# Reading a minibinder's interface with a DUF5678 protein

The target is a DUF5678 domain-containing protein from Acidobacteriota, and the sequence used here may be just one domain of it. The binding site runs along a β-strand and the loop that follows it, flanked by side chains from nearby helices.

Target sequence: MTTAAADVRLELLNKAPLDSWVALSEDETRIVAVGATYEEAARKSELAGVSDPVLLKTPKMWLPLSV

Starting minibinder, 79 residues: SKSLDQLIDEANDKLEEEGIPAIFEQGKGDPKILKAHLIPAKSKADAERKLDIILEILSDIRNFMRELGGTLEIEILPN

Modelled complex:
Amino acid sequence: MTTAAADVRLELLNKAPLDSWVALSEDETRIVAVGATYEEAARKSELAGVSDPVLLKTPKMWLPLSV
Amino acid sequence: SKSLDQLIDEANDKLEEEGIPAIFEQGKGDPKILKAHLIPAKSKADAERKLDIILEILSDIRNFMRELGGTLEIEILPN
Repeated sequence: MTTAAADVRLELLNKAPLDSWVALSEDETRIVAVGATYEEAARKSELAGVSDPVLLKTPKMWLPLSV
Repeated sequence: SKSLDQLIDEANDKLEEEGIPAIFEQGKGDPKILKAHLIPAKSKADAERKLDIILEILSDIRNFMRELGGTLEIEILPN
């Protein structure tokens, strides 16, 4: 029904690096780790104390960025 | 054999050529559900018209997930 959580996630992705695996906190309010592979990002998030992150792979281009 | 990371990279190259790059999400607590969030460069309607091509591009990933006992879910984001 609501899309408020999706809006917050899109704003975080505008700040995220391209072509990367990005780990978000469980509530999807902050980026907790970045890696070149899924495993690297997942491992870094565990080291940061986040055991159940949301893992996202960003494309090389066409993220919803302000240009 | 190719890894999921390699399949996603290959798919994103092709999706970018079609103007519909994707964010792939592997969710908390369930690595067997992979979500592809399509980001239409032009419009959602343009992406919907290209859905057959998109599904073809994503077919190897869908098969990969199926072999894991999982699934690929596809969502076209609004633009």

The binder's first strand pairs with the target's Leu55 and Lys57, while its first helix lies against the target's Trp21 and Lys60. All structures and binding effects described here are computed predictions, not measurements. Each variant is made from, and compared with, the incumbent, meaning the best design so far.

## 1. What do Asn12→Gln and Pro21→Thr do together?

The pair is expected to enhance affinity, and this variant becomes the incumbent. In the binder's first helix, Asn12 only grazes the target, whereas the longer Gln hydrogen-bonds to target Lys57 and the backbone of Thr58. In the first strand, Thr21 keeps proline's contacts with target Pro59 and Trp62 and adds a hydrogen bond to the Leu63 backbone. Elsewhere, binder His37 gains a hydrogen bond to target Arg9. The new bonds plausibly help, but neither mutation can be credited alone.

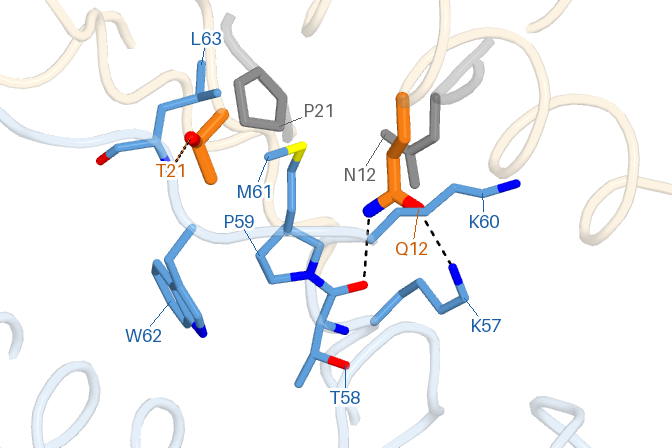
Asn12→Gln and Pro21→Thr beside target residues Lys57 to Leu63, with old side chains gray, new ones orange and target residues blue. In every panel, a dashed line is a polar contact in that particular model; only those that persist from model to model count as bonds in the text.

## 2. How does Glu25→Tyr fare?

It is expected to reduce affinity and is set aside. Glu25, in the binder's first strand, forms a salt bridge with target Arg9 and rests against Val54 and Leu56. Tyr touches Arg9 and Leu56 but has no charge to pair with the arginine, a likely cause of the decline. Binder His37 also loses its bond to Arg9.

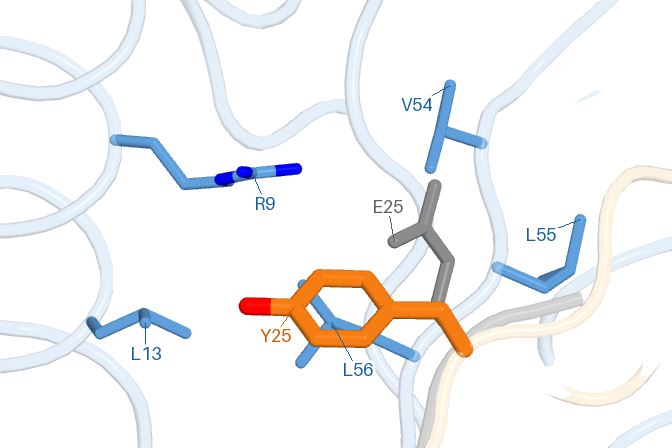
Glu25→Tyr with target Arg9, Leu13, Val54 and Leu56.

## 3. What follows from Ile39→Asp?

A large drop in affinity is expected, so the incumbent stays. Ile39, in the binder's second strand, lightly brushes target Leu10, Trp62 and Leu65. Asp makes no lasting contact, and the hydrogen bonds from binder Gly29 to target Asp52 and from binder His37 to target Arg9 disappear. A carboxylate, which prefers water, probably suits this hydrophobic patch poorly.

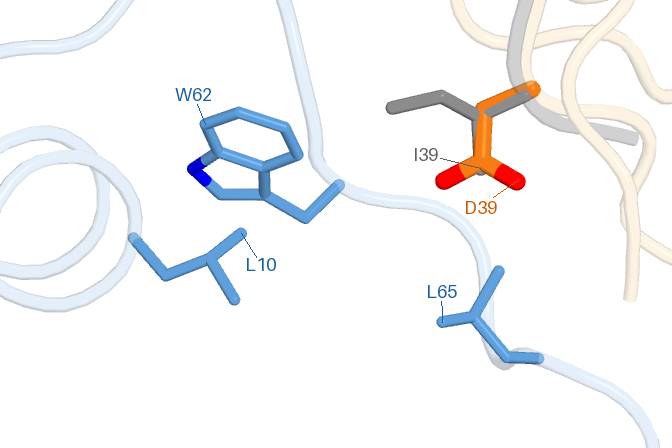
Ile39→Asp near target Leu10, Trp62 and Leu65.

## 4. What does Glu25→Trp do?

This mutation is expected to reduce affinity and is not kept. Trp preserves the contacts with target Val54 and Leu56, but target Arg9 loses both the salt bridge and its bond to binder His37. As with Tyr, an aromatic ring seems unable to make up for those polar interactions.

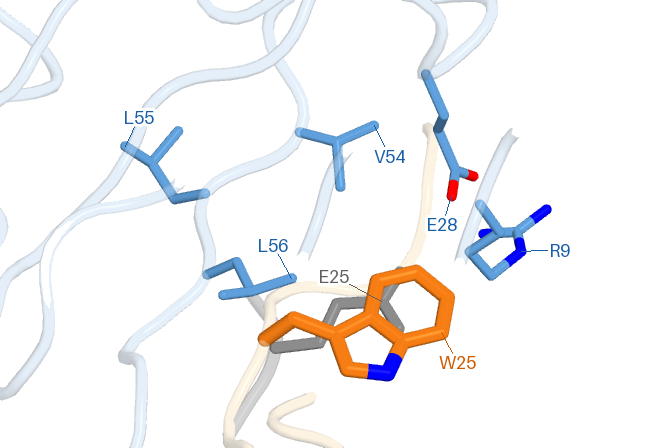
Glu25→Trp with target Arg9, Glu28, Val54 and Leu56.

## 5. How does Phe24→Trp compare?

Reduced affinity is expected, and Phe stays. This first-strand position holds target Lys57 through a backbone-to-backbone hydrogen bond, which Trp retains while also leaning on that lysine. However, hydrogen bonds from binder Gln12, Gly29 and Ala41 to target Thr58, Asp52 and Ser66, respectively, are lost. The larger ring may unsettle the wider fit.

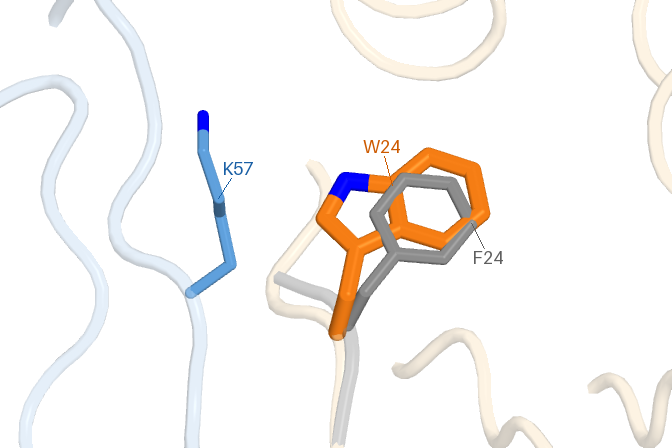
Phe24→Trp beside target Lys57.

## 6. What happens with Asp5→Glu?

Affinity is expected to stay about level, and the incumbent is retained. Asp5, early in the binder's first helix, hydrogen-bonds to target Trp21 and touches Thr37. Glu lies against both and bonds to the backbone of target Tyr38 instead, apparently an even trade.

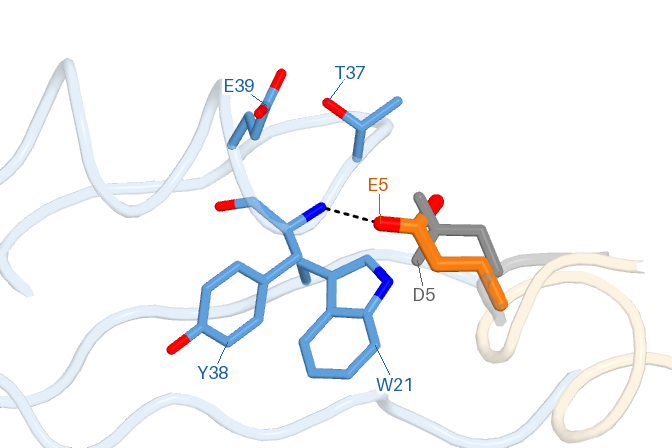
Asp5→Glu with target Trp21, Thr37, Tyr38 and Glu39.

## 7. What is the effect of Glu16→Gly?

Little change in affinity is expected, and the mutation is not carried forward. Glu16, in the first helix, rests on target Met61, while Gly only skims Leu63. Binder Gly29 and Ala41 lose their hydrogen bonds to the target, and binder Lys28 gains contact with target Glu26. The side chain at position 16 appears to contribute little overall.

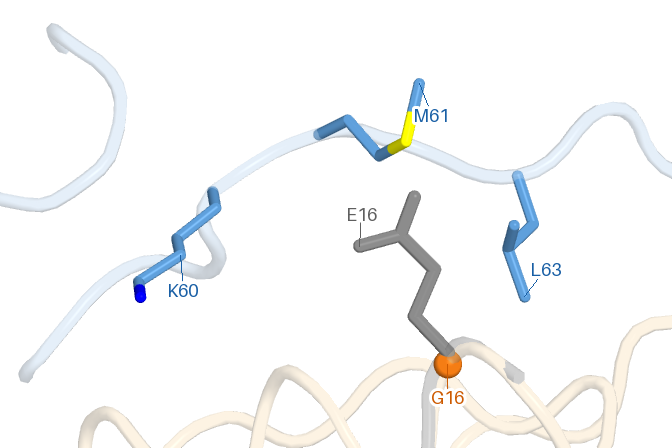
Glu16→Gly near target Lys60, Met61 and Leu63.

## 8. Where does Glu25→Asp lead?

It is expected to reduce affinity sharply, so Glu remains. Asp keeps the salt bridge with target Arg9 and the contact with Leu56 but no longer reaches Val54. Binder Gly29 and His37 lose their hydrogen bonds, although binder Lys28 gains a salt bridge with target Glu26. Charge alone seems insufficient, and glutamate's length probably matters too. The contacts do not explain why Asp fares worse than the aromatic residues.

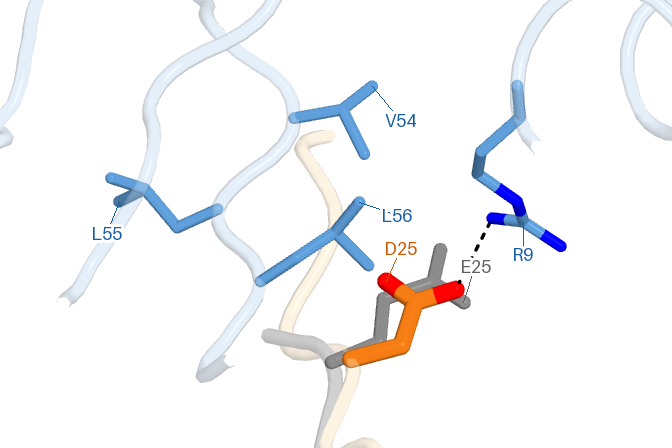
Glu25→Asp with target Arg9, Val54, Leu55 and Leu56.

## 9. What comes of pairing Asp5→Phe with Lys28→Gln?

Together they are expected to reduce affinity greatly, and both are dropped. Phe5 sits against target Trp21 and Tyr38 but cannot form aspartate's hydrogen bond. In the loop after the binder's first strand, Lys28 has a salt bridge with target Glu28, a bond to the Glu26 backbone and contact with Val54. Gln exchanges these for a bond from its own backbone to target Tyr38. Either mutation, or both, could be responsible.

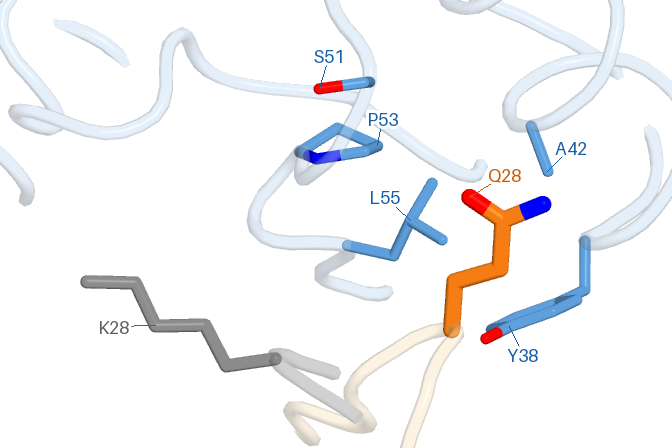
Lys28→Gln, with the old binder laid onto the new pose, near target Tyr38, Ala42, Pro53 and Leu55.

## 10. What about Asp5→Ser with Pro40→Tyr?

This variant is expected to reduce affinity steeply and is discarded. In the incumbent, Asp5 bonds to target Trp21, and second-strand Pro40 sits at the edge of target Leu65. The variant cannot be placed reliably on the target, so there are no new contacts to explain the result or to separate the mutations.

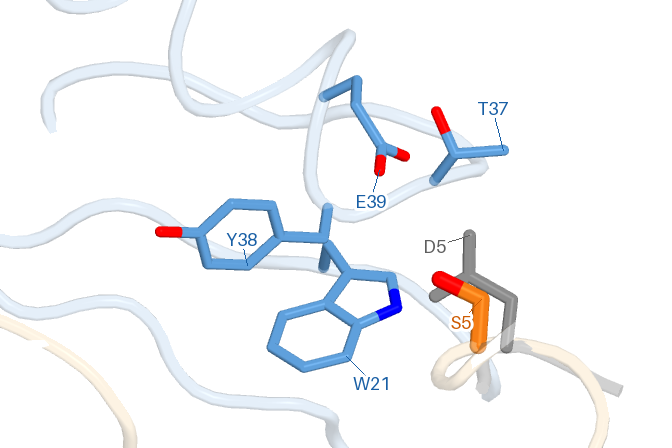
Asp5→Ser with target Trp21, Thr37, Tyr38 and Glu39.

## 11. How does Ala22→Leu turn out?

Leu is expected to reduce affinity, leaving the incumbent in place. Either residue at this first-strand position makes only glancing contact with target Lys57 and Pro59, so local contacts offer no explanation. Binder Gly29 and Ala41 lose their backbone hydrogen bonds to the target, which may mean that the added bulk shifts the binder.

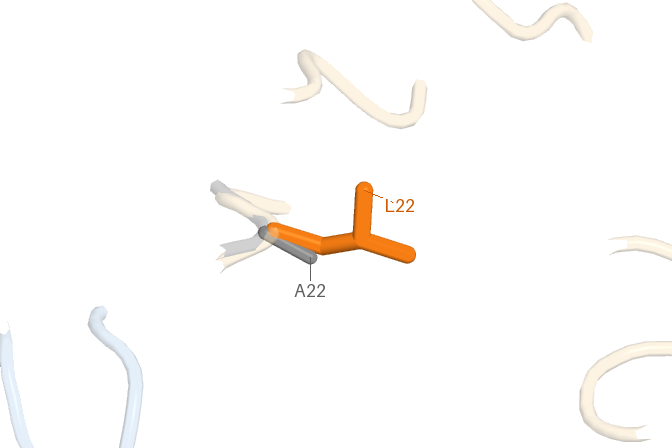
Ala22→Leu, with no target residue close enough to be drawn.

## 12. What does Asp9→Glu bring?

The mutation is expected to reduce affinity and is not adopted. Asp9, in the first helix, touches target Lys60 but lies near the similarly charged target Asp19. Glu keeps that unfavorable neighbor and loses the Lys60 contact, while binder Ile23 parts from target Leu13. The repulsion presumably persists with less to offset it.

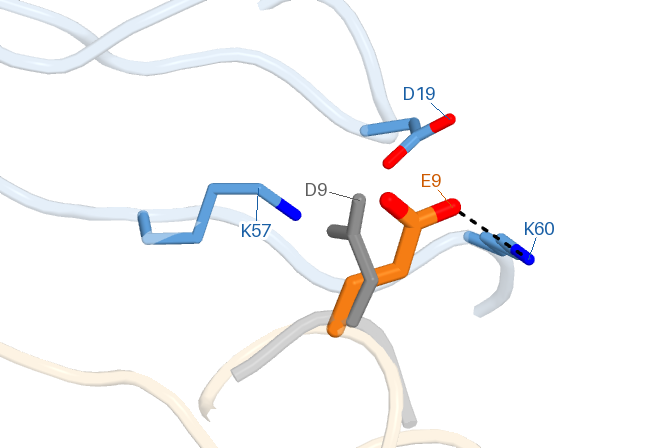
Asp9→Glu with target Asp19, Lys57 and Lys60.

## 13. How do Gly29→Asn and Ile39→Leu act together?

They are expected to leave affinity roughly unchanged, and neither is kept. Loop position 29 gives up its backbone bond to target Asp52, while Leu39 settles more firmly against target Leu10 than Ile does. The effects may cancel, or both may be small.

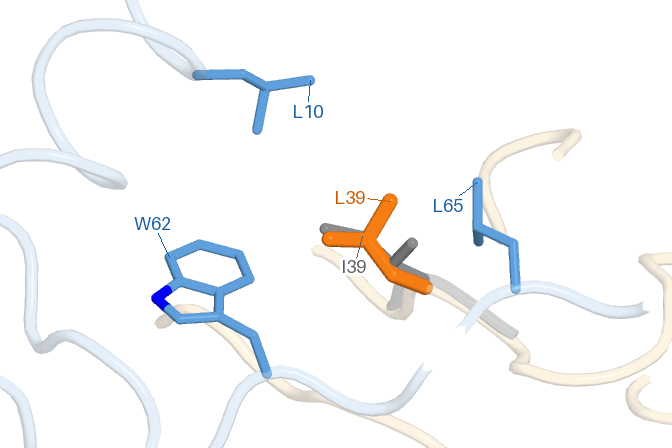
Ile39→Leu near target Leu10, Trp62 and Leu65.

## 14. What results from Lys42→Ser?

No appreciable shift in affinity is expected, so the incumbent stands. Lys42, in a binder loop, scarcely reaches target Ser66, and its replacement has no consistent partner, as suits a peripheral position. The bond from binder Gly29 to target Asp52 vanishes here too, suggesting that it is dispensable.

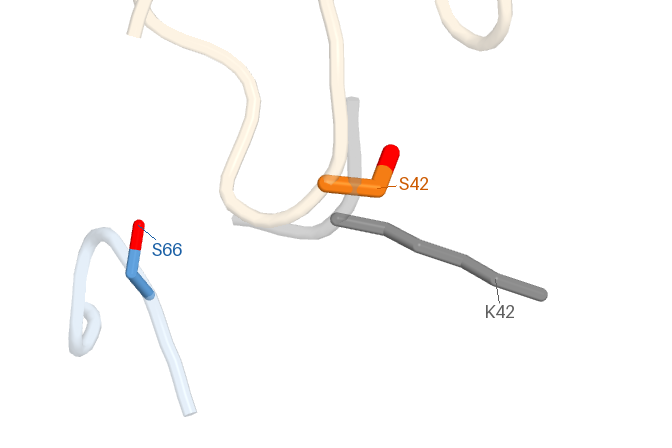
Lys42→Ser beside target Ser66.

## 15. What happens when Ile20→Val accompanies Ala22→Trp?

The combination is expected to reduce affinity severely and is rejected. Both first-strand residues have only faint contacts in the incumbent, Ile20 with target Leu63 and Ala22 with target Lys57 and Pro59. No trustworthy bound arrangement emerges for the variant. Crowding by Trp is a reasonable guess, but its effect cannot be separated from that of Val.

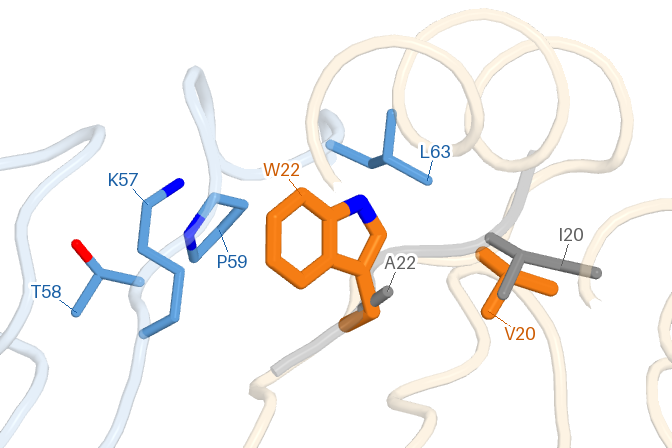
Ile20→Val and Ala22→Trp with target Lys57, Thr58, Pro59 and Leu63.

## 16. How does Ala22→Val fare?

Affinity is expected to hold steady, and Ala is retained. Val, like Ala, just brushes target Lys57 and Pro59, and the backbone bonds lost with Leu survive. A compact, β-branched residue suits a strand and may fit where a longer one does not.

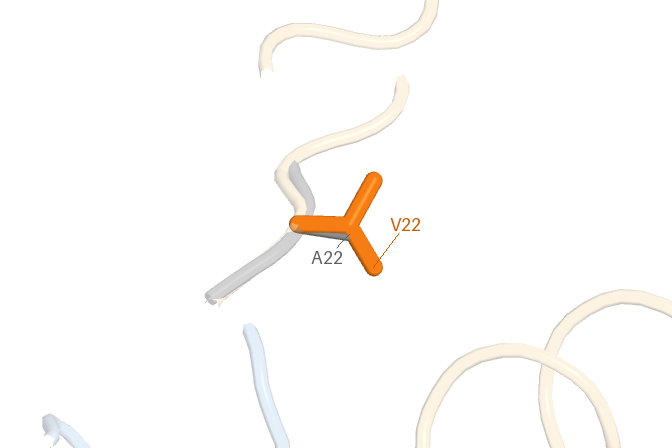
Ala22→Val, with no target residue near enough to appear.

## 17. What does Asp9→Ser do?

Ser is expected to enhance affinity, making this variant the incumbent. The negative charge beside target Asp19 is gone, and Ser hydrogen-bonds to target Lys60 through both its side chain and its backbone. These gains apparently outweigh the loss of binder Glu16's contact with target Met61 and of the backbone bonds from binder Gly29 and Ala41.

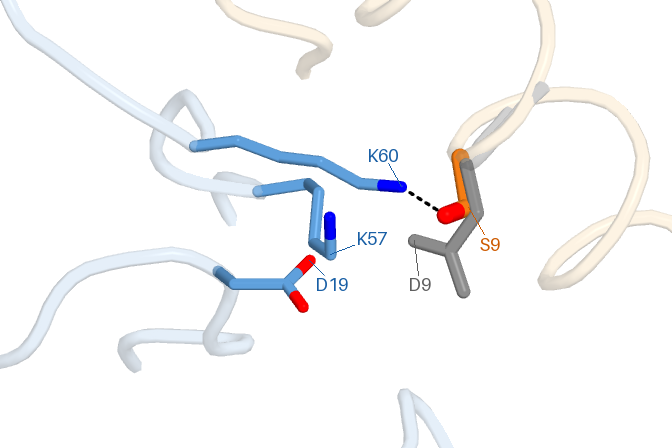
Asp9→Ser with target Asp19, Lys57 and Lys60.

## 18. What is the effect of Gly27→Lys?

It is expected to enhance affinity and is carried forward. Gly27, at the end of the binder's first strand, has no stable partner, whereas Lys lies against target Val54. Next to it, binder Gln26 gains a hydrogen bond to target Tyr38, and binder Lys28 meets target Ala42. Lysine's long hydrocarbon stem probably helps seat this end of the strand, even though binder Glu25 now sits near the like charge of target Glu28.

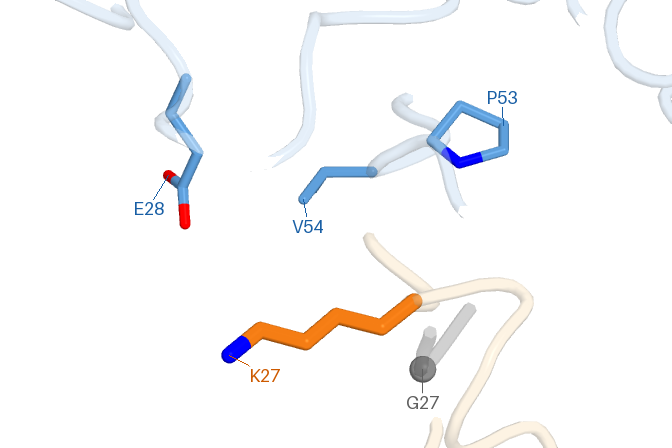
Gly27→Lys with target Glu28, Pro53 and Val54.

## Which design ranks highest?

The best design carries Asp9→Ser, Asn12→Gln, Pro21→Thr and Gly27→Lys. Together these are expected to enhance affinity greatly over the start, and the interface is predicted with confidence.

Final sequence: SKSLDQLISEAQDKLEEEGITAIFEQKKGDPKILKAHLIPAKSKADAERKLDIILEILSDIRNFMRELGGTLEIEILPN

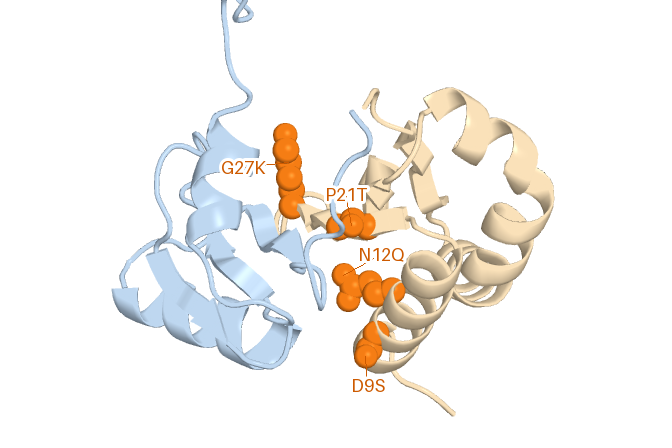
The whole final complex, with the target pale blue, the binder pale orange and the side chains that differ from the start as orange spheres.

## What does this target want from a binder?

The predictions favor a strand whose backbone, at binder positions 24 and 26, pairs with target Lys57 and Leu55, with hydrophobic Ile23 against target Leu13, Leu56 and Trp62. Glu is preferred at binder position 25, where it reaches both target Arg9 and Val54, and Lys is preferred to Gly at 27.

Along the binder's helix, they favor hydrogen-bonding side chains: Asp or Glu at 5, small neutral Ser at 9, and Gln at 12, tested only together with Thr at strand position 21. Binder position 39 appears to need a hydrophobic residue such as Ile or Leu, while 16, 29 and 42 tolerate the changes tried.

The predictions argue against an acid at binder position 9 or 39, Asp or an aromatic residue at 25, Trp at 24, and probably anything larger than Val at 22.